# Swaps in a minibinder against poly [ADP-ribose] polymerase

Target, poly [ADP-ribose] polymerase: MLFHGSPFINAIVQKGFDERHAYIGGMFGAGIYFAEHSSKSNQYVYGFGGGTGCPTHKDRSCYLCHRHMLLCRVTLGRAFQLMSAMKMAHAPPGHHSVAGRPSQGGLCFPEYVVYRGEQAYPEYLITYQIVSAEGNSGAV

Starting binder: MTELILKEPYREGNKVYVELYDPKTDEYETLYLPGFKVNGDLLVQEDEYGNPDYSKEPITFYRID

In silico complex, binder last:
Amino acid sequence: MLFHGSPFINAIVQKGFDERHAYIGGMFGAGIYFAEHSSKSNQYVYGFGGGTGCPTHKDRSCYLCHRHMLLCRVTLGRAFQLMSAMKMAHAPPGHHSVAGRPSQGGLCFPEYVVYRGEQAYPEYLITYQIVSAEGNSGAV
Amino acid sequence: MTELILKEPYREGNKVYVELYDPKTDEYETLYLPGFKVNGDLLVQEDEYGNPDYSKEPITFYRID
Repeated sequence: MLFHGSPFINAIVQKGFDERHAYIGGMFGAGIYFAEHSSKSNQYVYGFGGGTGCPTHKDRSCYLCHRHMLLCRVTLGRAFQLMSAMKMAHAPPGHHSVAGRPSQGGLCFPEYVVYRGEQAYPEYLITYQIVSAEGNSGAV
Repeated sequence: MTELILKEPYREGNKVYVELYDPKTDEYETLYLPGFKVNGDLLVQEDEYGNPDYSKEPITFYRID
């Protein structure tokens, strides 16, 4: 199960994933991005790069508005491993996905990219709020 | 979509398990979310001691049909 955050959650819930849900400006090109960490997927909930933030307050860090994220089954097949940015429109020959791995090369969290909507299946919708920066639990 | 009832979440070491009840089918399921952390990778509200607190602003799960 992998997290997916995007501005397209409502369409994905109703019709499933397709090419319209791709992140055109992503580090690994125009594909659909998934993460093992909810904090990574949370960055995309209001659009790529956070967009203009929540609709009501225009706040990318809004802790008042409810957010939505998906938990998905993702068919990665043979994943092409990368430790740095490389933009592509399709998985390389003989591969079915791209895996961005954490490294000294700049990635903080694993990311996974598929380039075909049929490789991902939304199973759960999560409705949540982030906590304010001052409410961080488990902080050192 | 079916709203799932979040039952008491629990930790085993650094792993978080979420138990969900489907009132439509009378079935329980447990999700293991390895990247599920508080204020980073966790989507769970916490009390003042850093323990999960679903009594405040609960995280809601819906099964997608």

All structures and binding effects here are computed, not measured.

## p.Gln45Leu

The swap p.Gln45Leu is predicted to improve binding. On binder strand 5, Gln45 only grazes target Val131, whereas leucine rests against target Phe3 and Ser38. The pose shifts, and binder Phe36 gains target Leu71. A nonpolar side chain probably suits this partly hydrophobic patch. This mutant becomes the parent sequence.

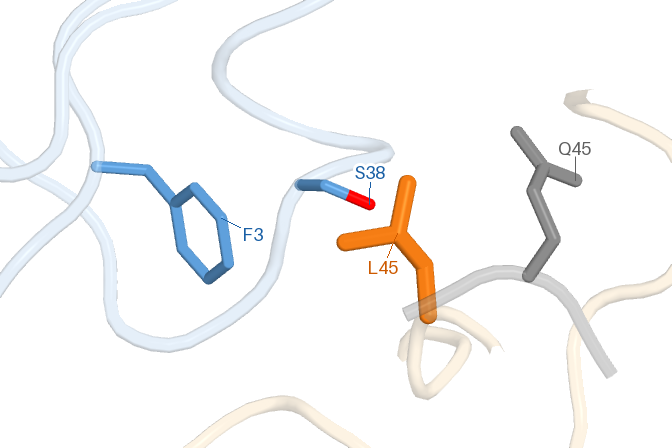
p.Gln45Leu, old side chain gray and new orange, with target Phe3 and Ser38 in blue. Here and below, any dashes link polar atoms that lie close in one sampled model; some don't hold up in repeat predictions, and the text doesn't count them.

## p.Glu57Asp

With p.Glu57Asp, predicted affinity decreases. Either residue in this binder loop makes a backbone hydrogen bond with target Gln129, so the contacts do not explain the cost of the shorter acid. Glu57 stays.

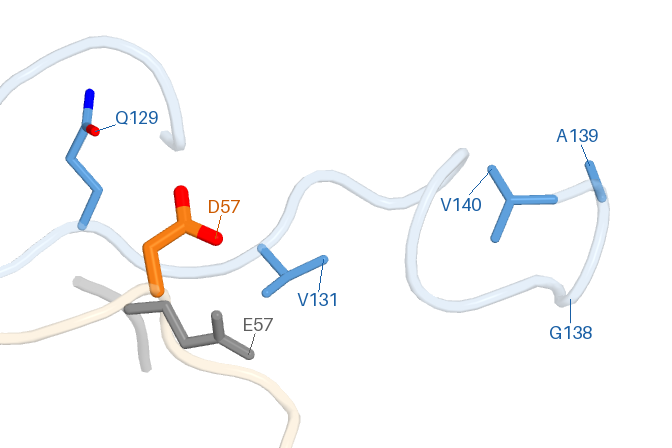
p.Glu57Asp with target Gln129 and Val131.

## p.Glu57Pro

The calculation disfavors p.Glu57Pro. Proline, which has no amide hydrogen, touches target Gln129 but loses the backbone hydrogen bond, a plausible cause. Binder Gly35 gains a hydrogen bond to target Ser38, while binder Glu48 loses its packing against target Phe109.

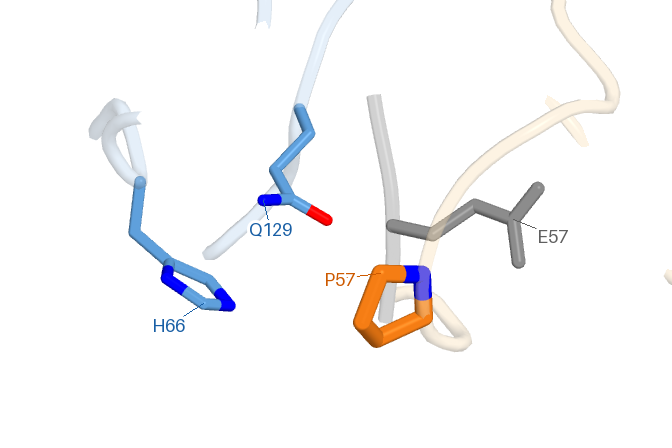
p.Glu57Pro with target His66 and Gln129.

## p.Leu31Phe, p.Gly35Phe, p.Tyr54Val, p.Tyr62Val

Together, p.Leu31Phe, p.Gly35Phe, p.Tyr54Val and p.Tyr62Val are expected to reduce affinity sharply. In the parent sequence, Leu31 lies against target Tyr124 and Tyr62 against target Leu125 and Thr127, while loop residues Gly35 and Tyr54 hardly reach the target. The mutant cannot be placed reliably, and no single swap can be blamed.

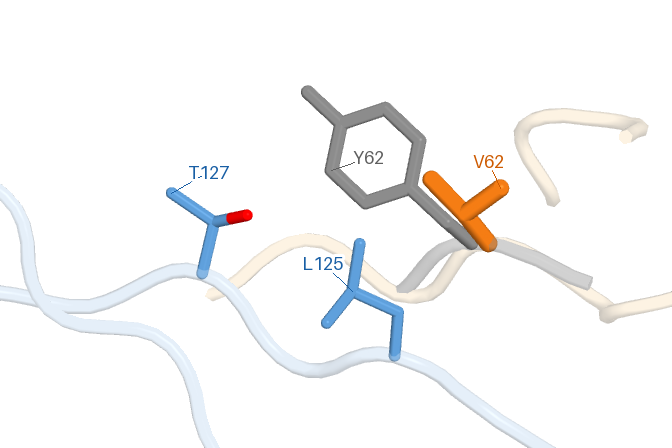
p.Tyr62Val with target Leu125 and Thr127.

## p.Glu48Ser

The swap p.Glu48Ser is predicted to diminish binding. The binder's loop glutamate hydrogen-bonds to target Ser39 and leans on target Phe109; serine seems too short to engage either well. Binder Phe36 also loses target Leu71, although binder Gly35 gains a hydrogen bond to target Ser38.

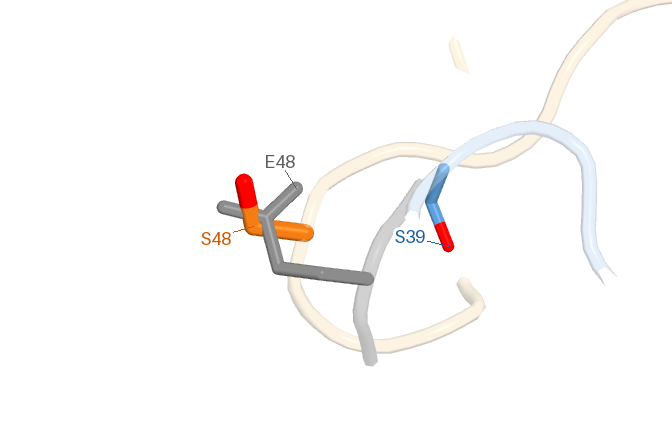
p.Glu48Ser with target Ser39.

## p.Ile64Trp

Predicted affinity decreases steeply with p.Ile64Trp. Near the binder's C terminus, Ile64 nestles among target Val13 and Pro122 through Leu125, pairing its backbone with Glu123. Tryptophan yields no dependable pose, suggesting that its indole is too bulky for this niche.

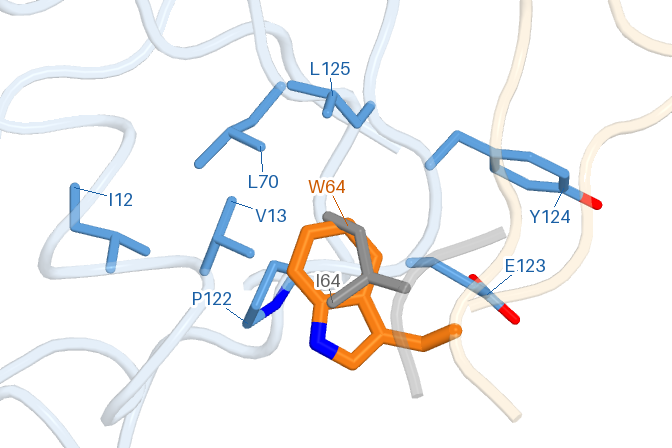
p.Ile64Trp with target Val13 and Pro122 through Leu125.

## p.Leu31Met, p.Gly35Leu, p.Glu46His, p.Pro58Tyr

The mutant combining p.Leu31Met, p.Gly35Leu, p.Glu46His and p.Pro58Tyr is disfavored by the calculation. Binder Met31 retains target Tyr124, binder His46 picks up target Val131, and loop positions 35 and 58 remain peripheral. The pose shifts and binder Phe36 leaves target Phe3 and Leu71, a hydrophobic loss that may outweigh the gain.

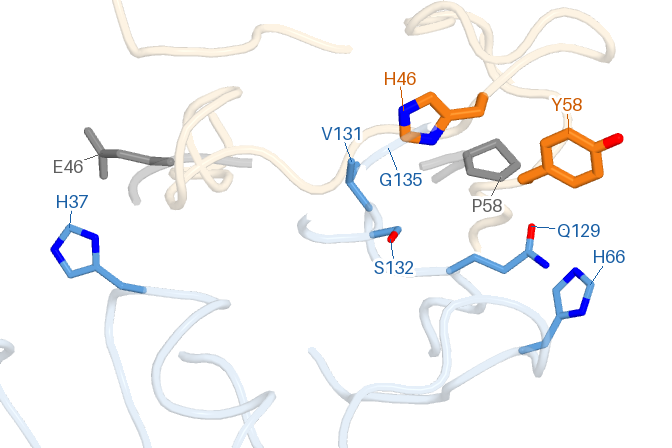
p.Pro58Tyr and p.Glu46His with target His37, His66, Gln129 and Val131.

## p.Leu42Lys, p.Thr60Ile, p.Arg63Lys, p.Ile64Val

Jointly, p.Leu42Lys, p.Thr60Ile, p.Arg63Lys and p.Ile64Val are predicted to boost binding. On binder strand 6, Arg63 only skims the target, whereas Lys63 forms a salt bridge with target Glu123 and lies along Tyr124, which may contribute. Binder Ile60 keeps the backbone bond to target Thr127, binder Val64 gives up target Leu125, and position 42 still makes no lasting contact. All four enter the parent sequence.

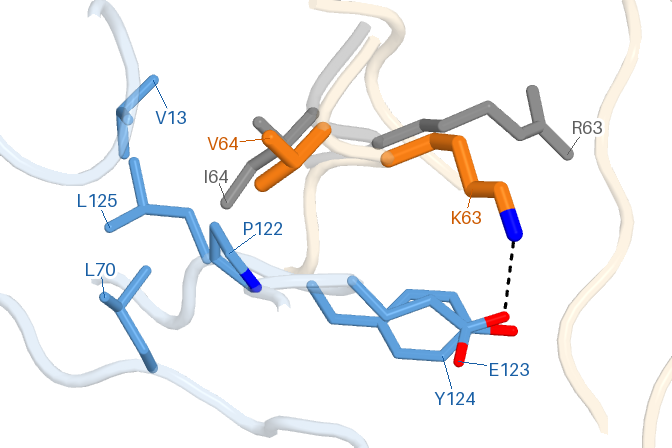
p.Ile64Val and p.Arg63Lys with target Val13, Glu123 and Tyr124.

## p.Tyr62Glu

The swap p.Tyr62Glu is predicted to impair binding severely. Binder Tyr62, on strand 6, pairs its backbone with target Leu125 and covers that residue. With glutamate, no convincing complex emerges, probably because a charge replaces a ring beside a hydrophobic side chain.

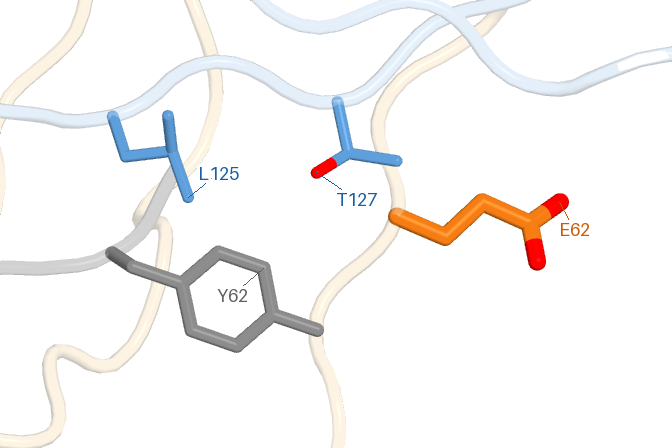
p.Tyr62Glu with target Leu125 and Thr127.

## p.Val64Ile

The reversion p.Val64Ile is expected to reduce affinity. Isoleucine regains target Leu125 and keeps the other contacts, so they offer no clear explanation. Taken with the tryptophan result, this suggests a site that prefers a compact side chain. Val64 stays.

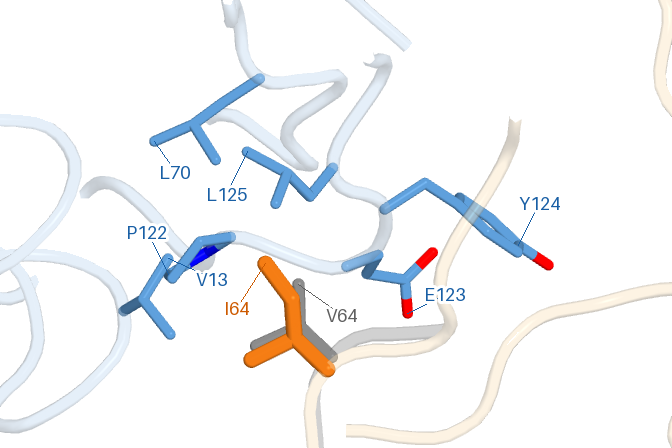
p.Val64Ile with target Val13 and Pro122 through Leu125.

## p.Leu4Tyr, p.Phe36Tyr, p.Asp47Met, p.Lys63Ile

The calculation strongly disfavors combining p.Leu4Tyr, p.Phe36Tyr, p.Asp47Met and p.Lys63Ile. In the parent sequence, Leu4 meets target Tyr124, Phe36 meets target Phe3, Asp47 is marginal, and Lys63 pairs with target Glu123. The mutant's placement is uncertain. Removing the salt bridge or adding hydroxyls at nonpolar contacts could each matter.

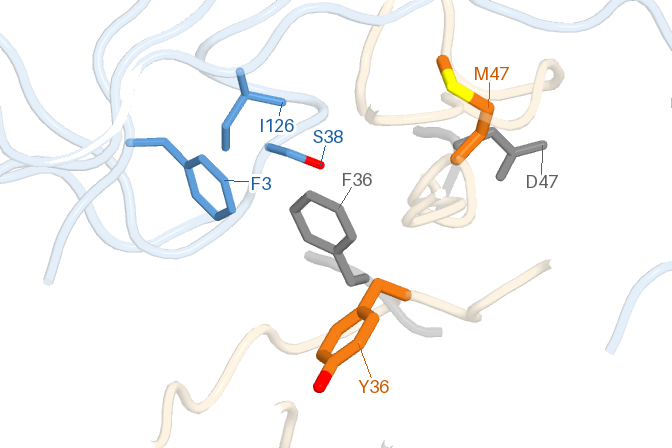
p.Asp47Met and p.Phe36Tyr with target Phe3, Ser38 and Ile126.

## p.Val18Ala

With p.Val18Ala, predicted affinity increases. Neither residue, on binder strand 2, holds a target contact, so the effect is presumably indirect. Binder Leu45 gains target Ile126, and binder Tyr54 settles against target Ser38 and hydrogen-bonds to the Ser39 backbone, while binder Leu20 loses target Tyr124. Ala18 is carried forward.

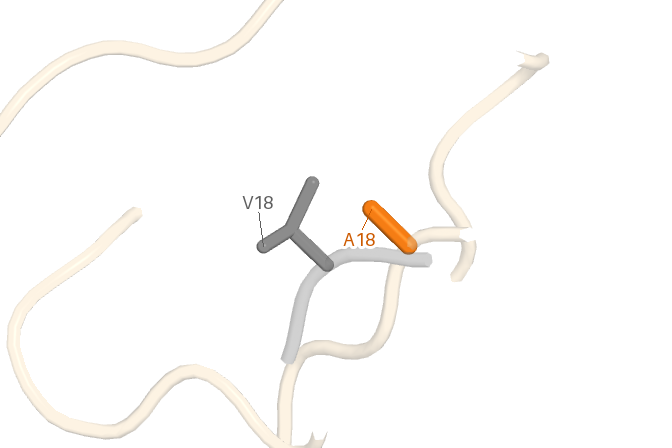
p.Val18Ala, with no target residue near enough to draw.

## p.Leu45Gln, p.Lys56Glu, p.Ile60Thr, p.Val64Ile

The set p.Leu45Gln, p.Lys56Glu, p.Ile60Thr and p.Val64Ile is predicted to diminish binding greatly. In a shifted pose, binder Gln45 hydrogen-bonds to target Ser38 and Val131 but abandons Phe3 and Ile126. Binder position 56, its charge reversed, loses target Tyr63 and Gln129 through Val131. Either loss could be responsible; binder positions 60 and 64 keep their backbone bonds.

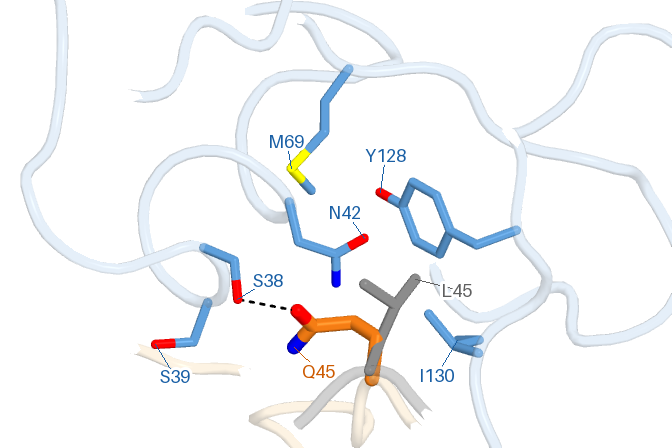
p.Leu45Gln with target Ser38, Asn42 and Tyr128.

## p.Glu29Arg, p.Ile60Asp

Predicted affinity decreases markedly with p.Glu29Arg and p.Ile60Asp. In the parent sequence, Glu29 on strand 3 hydrogen-bonds to target Tyr124, and Ile60 pairs with target Thr127. No trustworthy pose remains. Arginine may not replace the hydrogen-bond acceptor, and aspartate, a poor strand former, may unsettle the pairing.

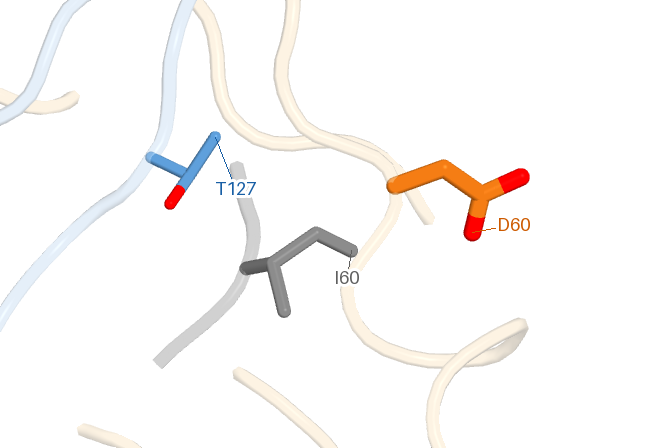
p.Ile60Asp with target Thr127.

## p.Leu31Arg, p.Glu46Leu, p.Tyr49Phe, p.Tyr62Leu

Combined, p.Leu31Arg, p.Glu46Leu, p.Tyr49Phe and p.Tyr62Leu are heavily disfavored by the calculation. Binder Leu31 normally contacts target Met1 and Tyr124, binder Tyr62 covers target Leu125, and loop positions 46 and 49 touch only lightly. The mutant finds no clear placement, perhaps from burying a charge at 31 or losing the ring at 62.

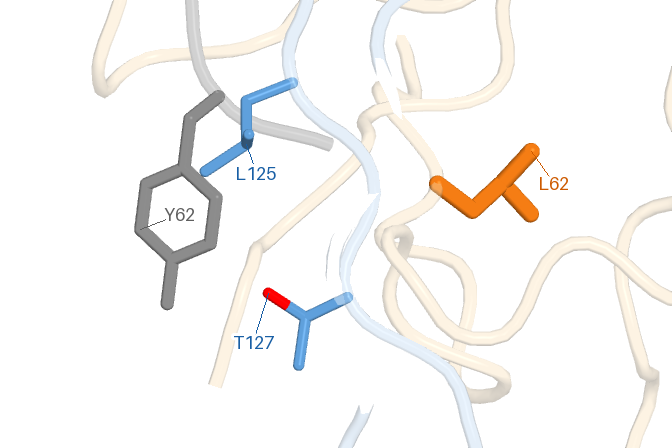
p.Tyr62Leu with target Leu125 and Thr127.

## p.Ile59Tyr, p.Ile60Ser

The pair p.Ile59Tyr and p.Ile60Ser is expected to reduce affinity substantially. Binder position 59 moves from target Ile126 to Tyr128, while binder Ser60 keeps its backbone bond. Despite new loop contacts elsewhere, binder Leu45 loses target Ile126 and Tyr128, suggesting a disturbed hydrophobic cluster.

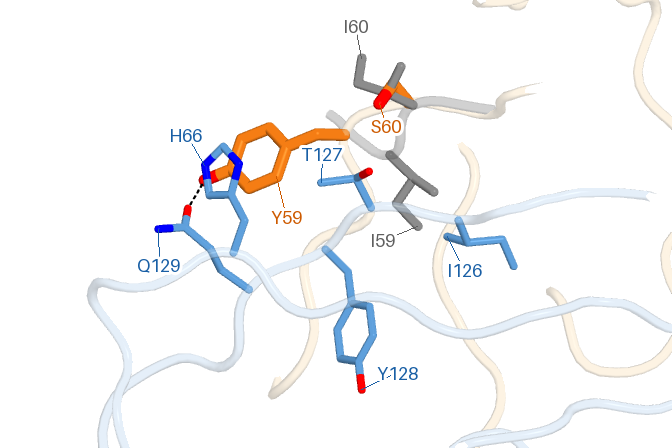
p.Ile59Tyr and p.Ile60Ser with target Ile126, Thr127 and Tyr128.

## p.Pro9Ala, p.Val38Ile

The pair p.Pro9Ala and p.Val38Ile is expected to enhance affinity. These sites, on binder strands 1 and 4, lack persistent target contacts before and after, but binder Glu29 now also presses against target Tyr124. An adjustment of the binder's own sheet is one possible cause. Both swaps join the parent sequence.

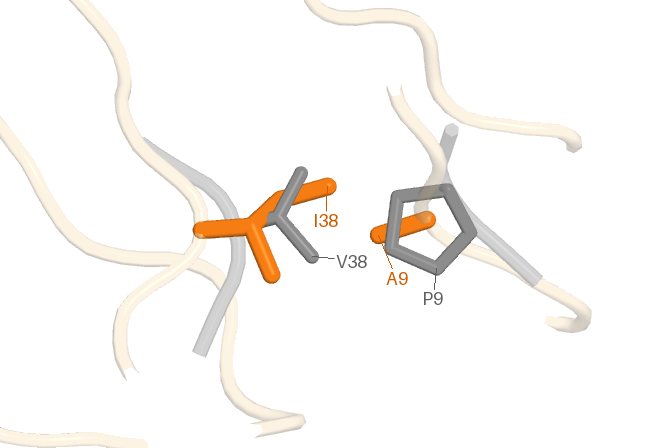
p.Val38Ile and p.Pro9Ala, with no target residue near enough to draw.

## p.Leu33Met, p.Leu45Gln, p.Asp47Leu, p.Tyr54Arg

Together, p.Leu33Met, p.Leu45Gln, p.Asp47Leu and p.Tyr54Arg are predicted to impair binding greatly. The pose moves, and binder Gln45 again forfeits target Phe3 and Ile126. Binder Tyr54 hydrogen-bonds to target Ser38, Ser39 and Val131 and lies against Asn42 and Ile130, whereas arginine merely brushes Val131. Binder positions 33 and 47 contact little either way, so the other two swaps seem likelier causes.

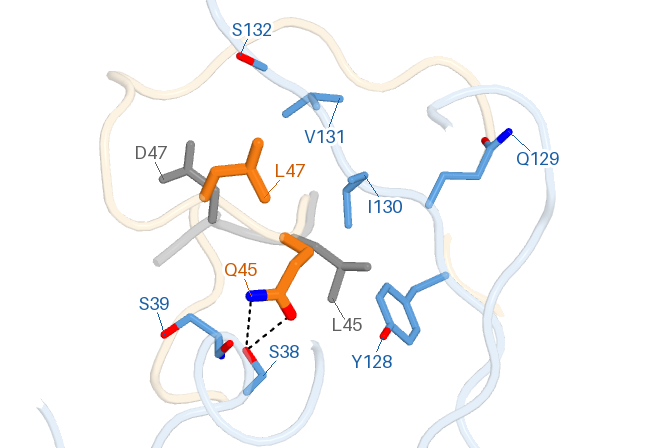
p.Leu45Gln and p.Asp47Leu with target Ser38, Ser39 and Tyr128.

## p.Leu45Val

With p.Leu45Val, predicted affinity decreases sharply. Binder Leu45 spans target Phe3, Ser38, Ile126 and Tyr128, while valine scarcely reaches Ser38. The pose shifts, bringing binder Pro34 onto target Phe3. Valine is also nonpolar, so length and shape apparently matter too. Leu45 stays.

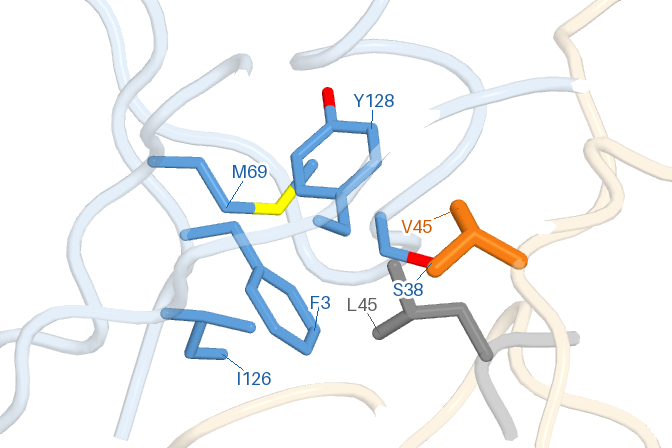
p.Leu45Val with target Phe3, Ser38, Ile126 and Tyr128.

## The resulting design

The best design, strongly favored over the start by the calculation, carries p.Pro9Ala, p.Val18Ala, p.Val38Ile, p.Leu42Lys, p.Gln45Leu, p.Thr60Ile, p.Arg63Lys and p.Ile64Val.

Final binder: MTELILKEAYREGNKVYAELYDPKTDEYETLYLPGFKINGDKLVLEDEYGNPDYSKEPIIFYKVD

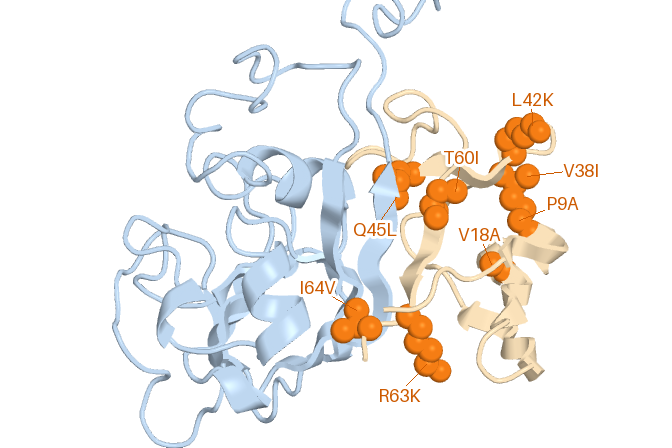
The final complex, target pale blue and binder pale orange, with changed side chains as orange spheres.

## What this target wants

The predictions favor a binder whose positions 60, 62 and 64 pair backbones with target Thr127, Leu125 and Glu123. Along this stretch they prefer tyrosine at 62 and compact valine at 64; strand-forming Ile60 and salt-bridging Lys63 are supported only in combinations.

They also favor a nonpolar face, with leucine at 45 reaching target Phe3, Ile126 and Tyr128, alongside binder Phe36, Ile59 and Phe61. Binder Leu4, Glu29 and Leu31 surround target Tyr124. In the binder's loops, Glu48, Tyr54 and Lys56 combine hydrogen bonds with packing, and glutamate is preferred at 57. Swaps outside the interface, such as alanine at 18, can also improve predicted binding.

The predictions argue against valine or glutamine at 45, serine at 48, aspartate or proline at 57, an acid at 62 and bulk at 64.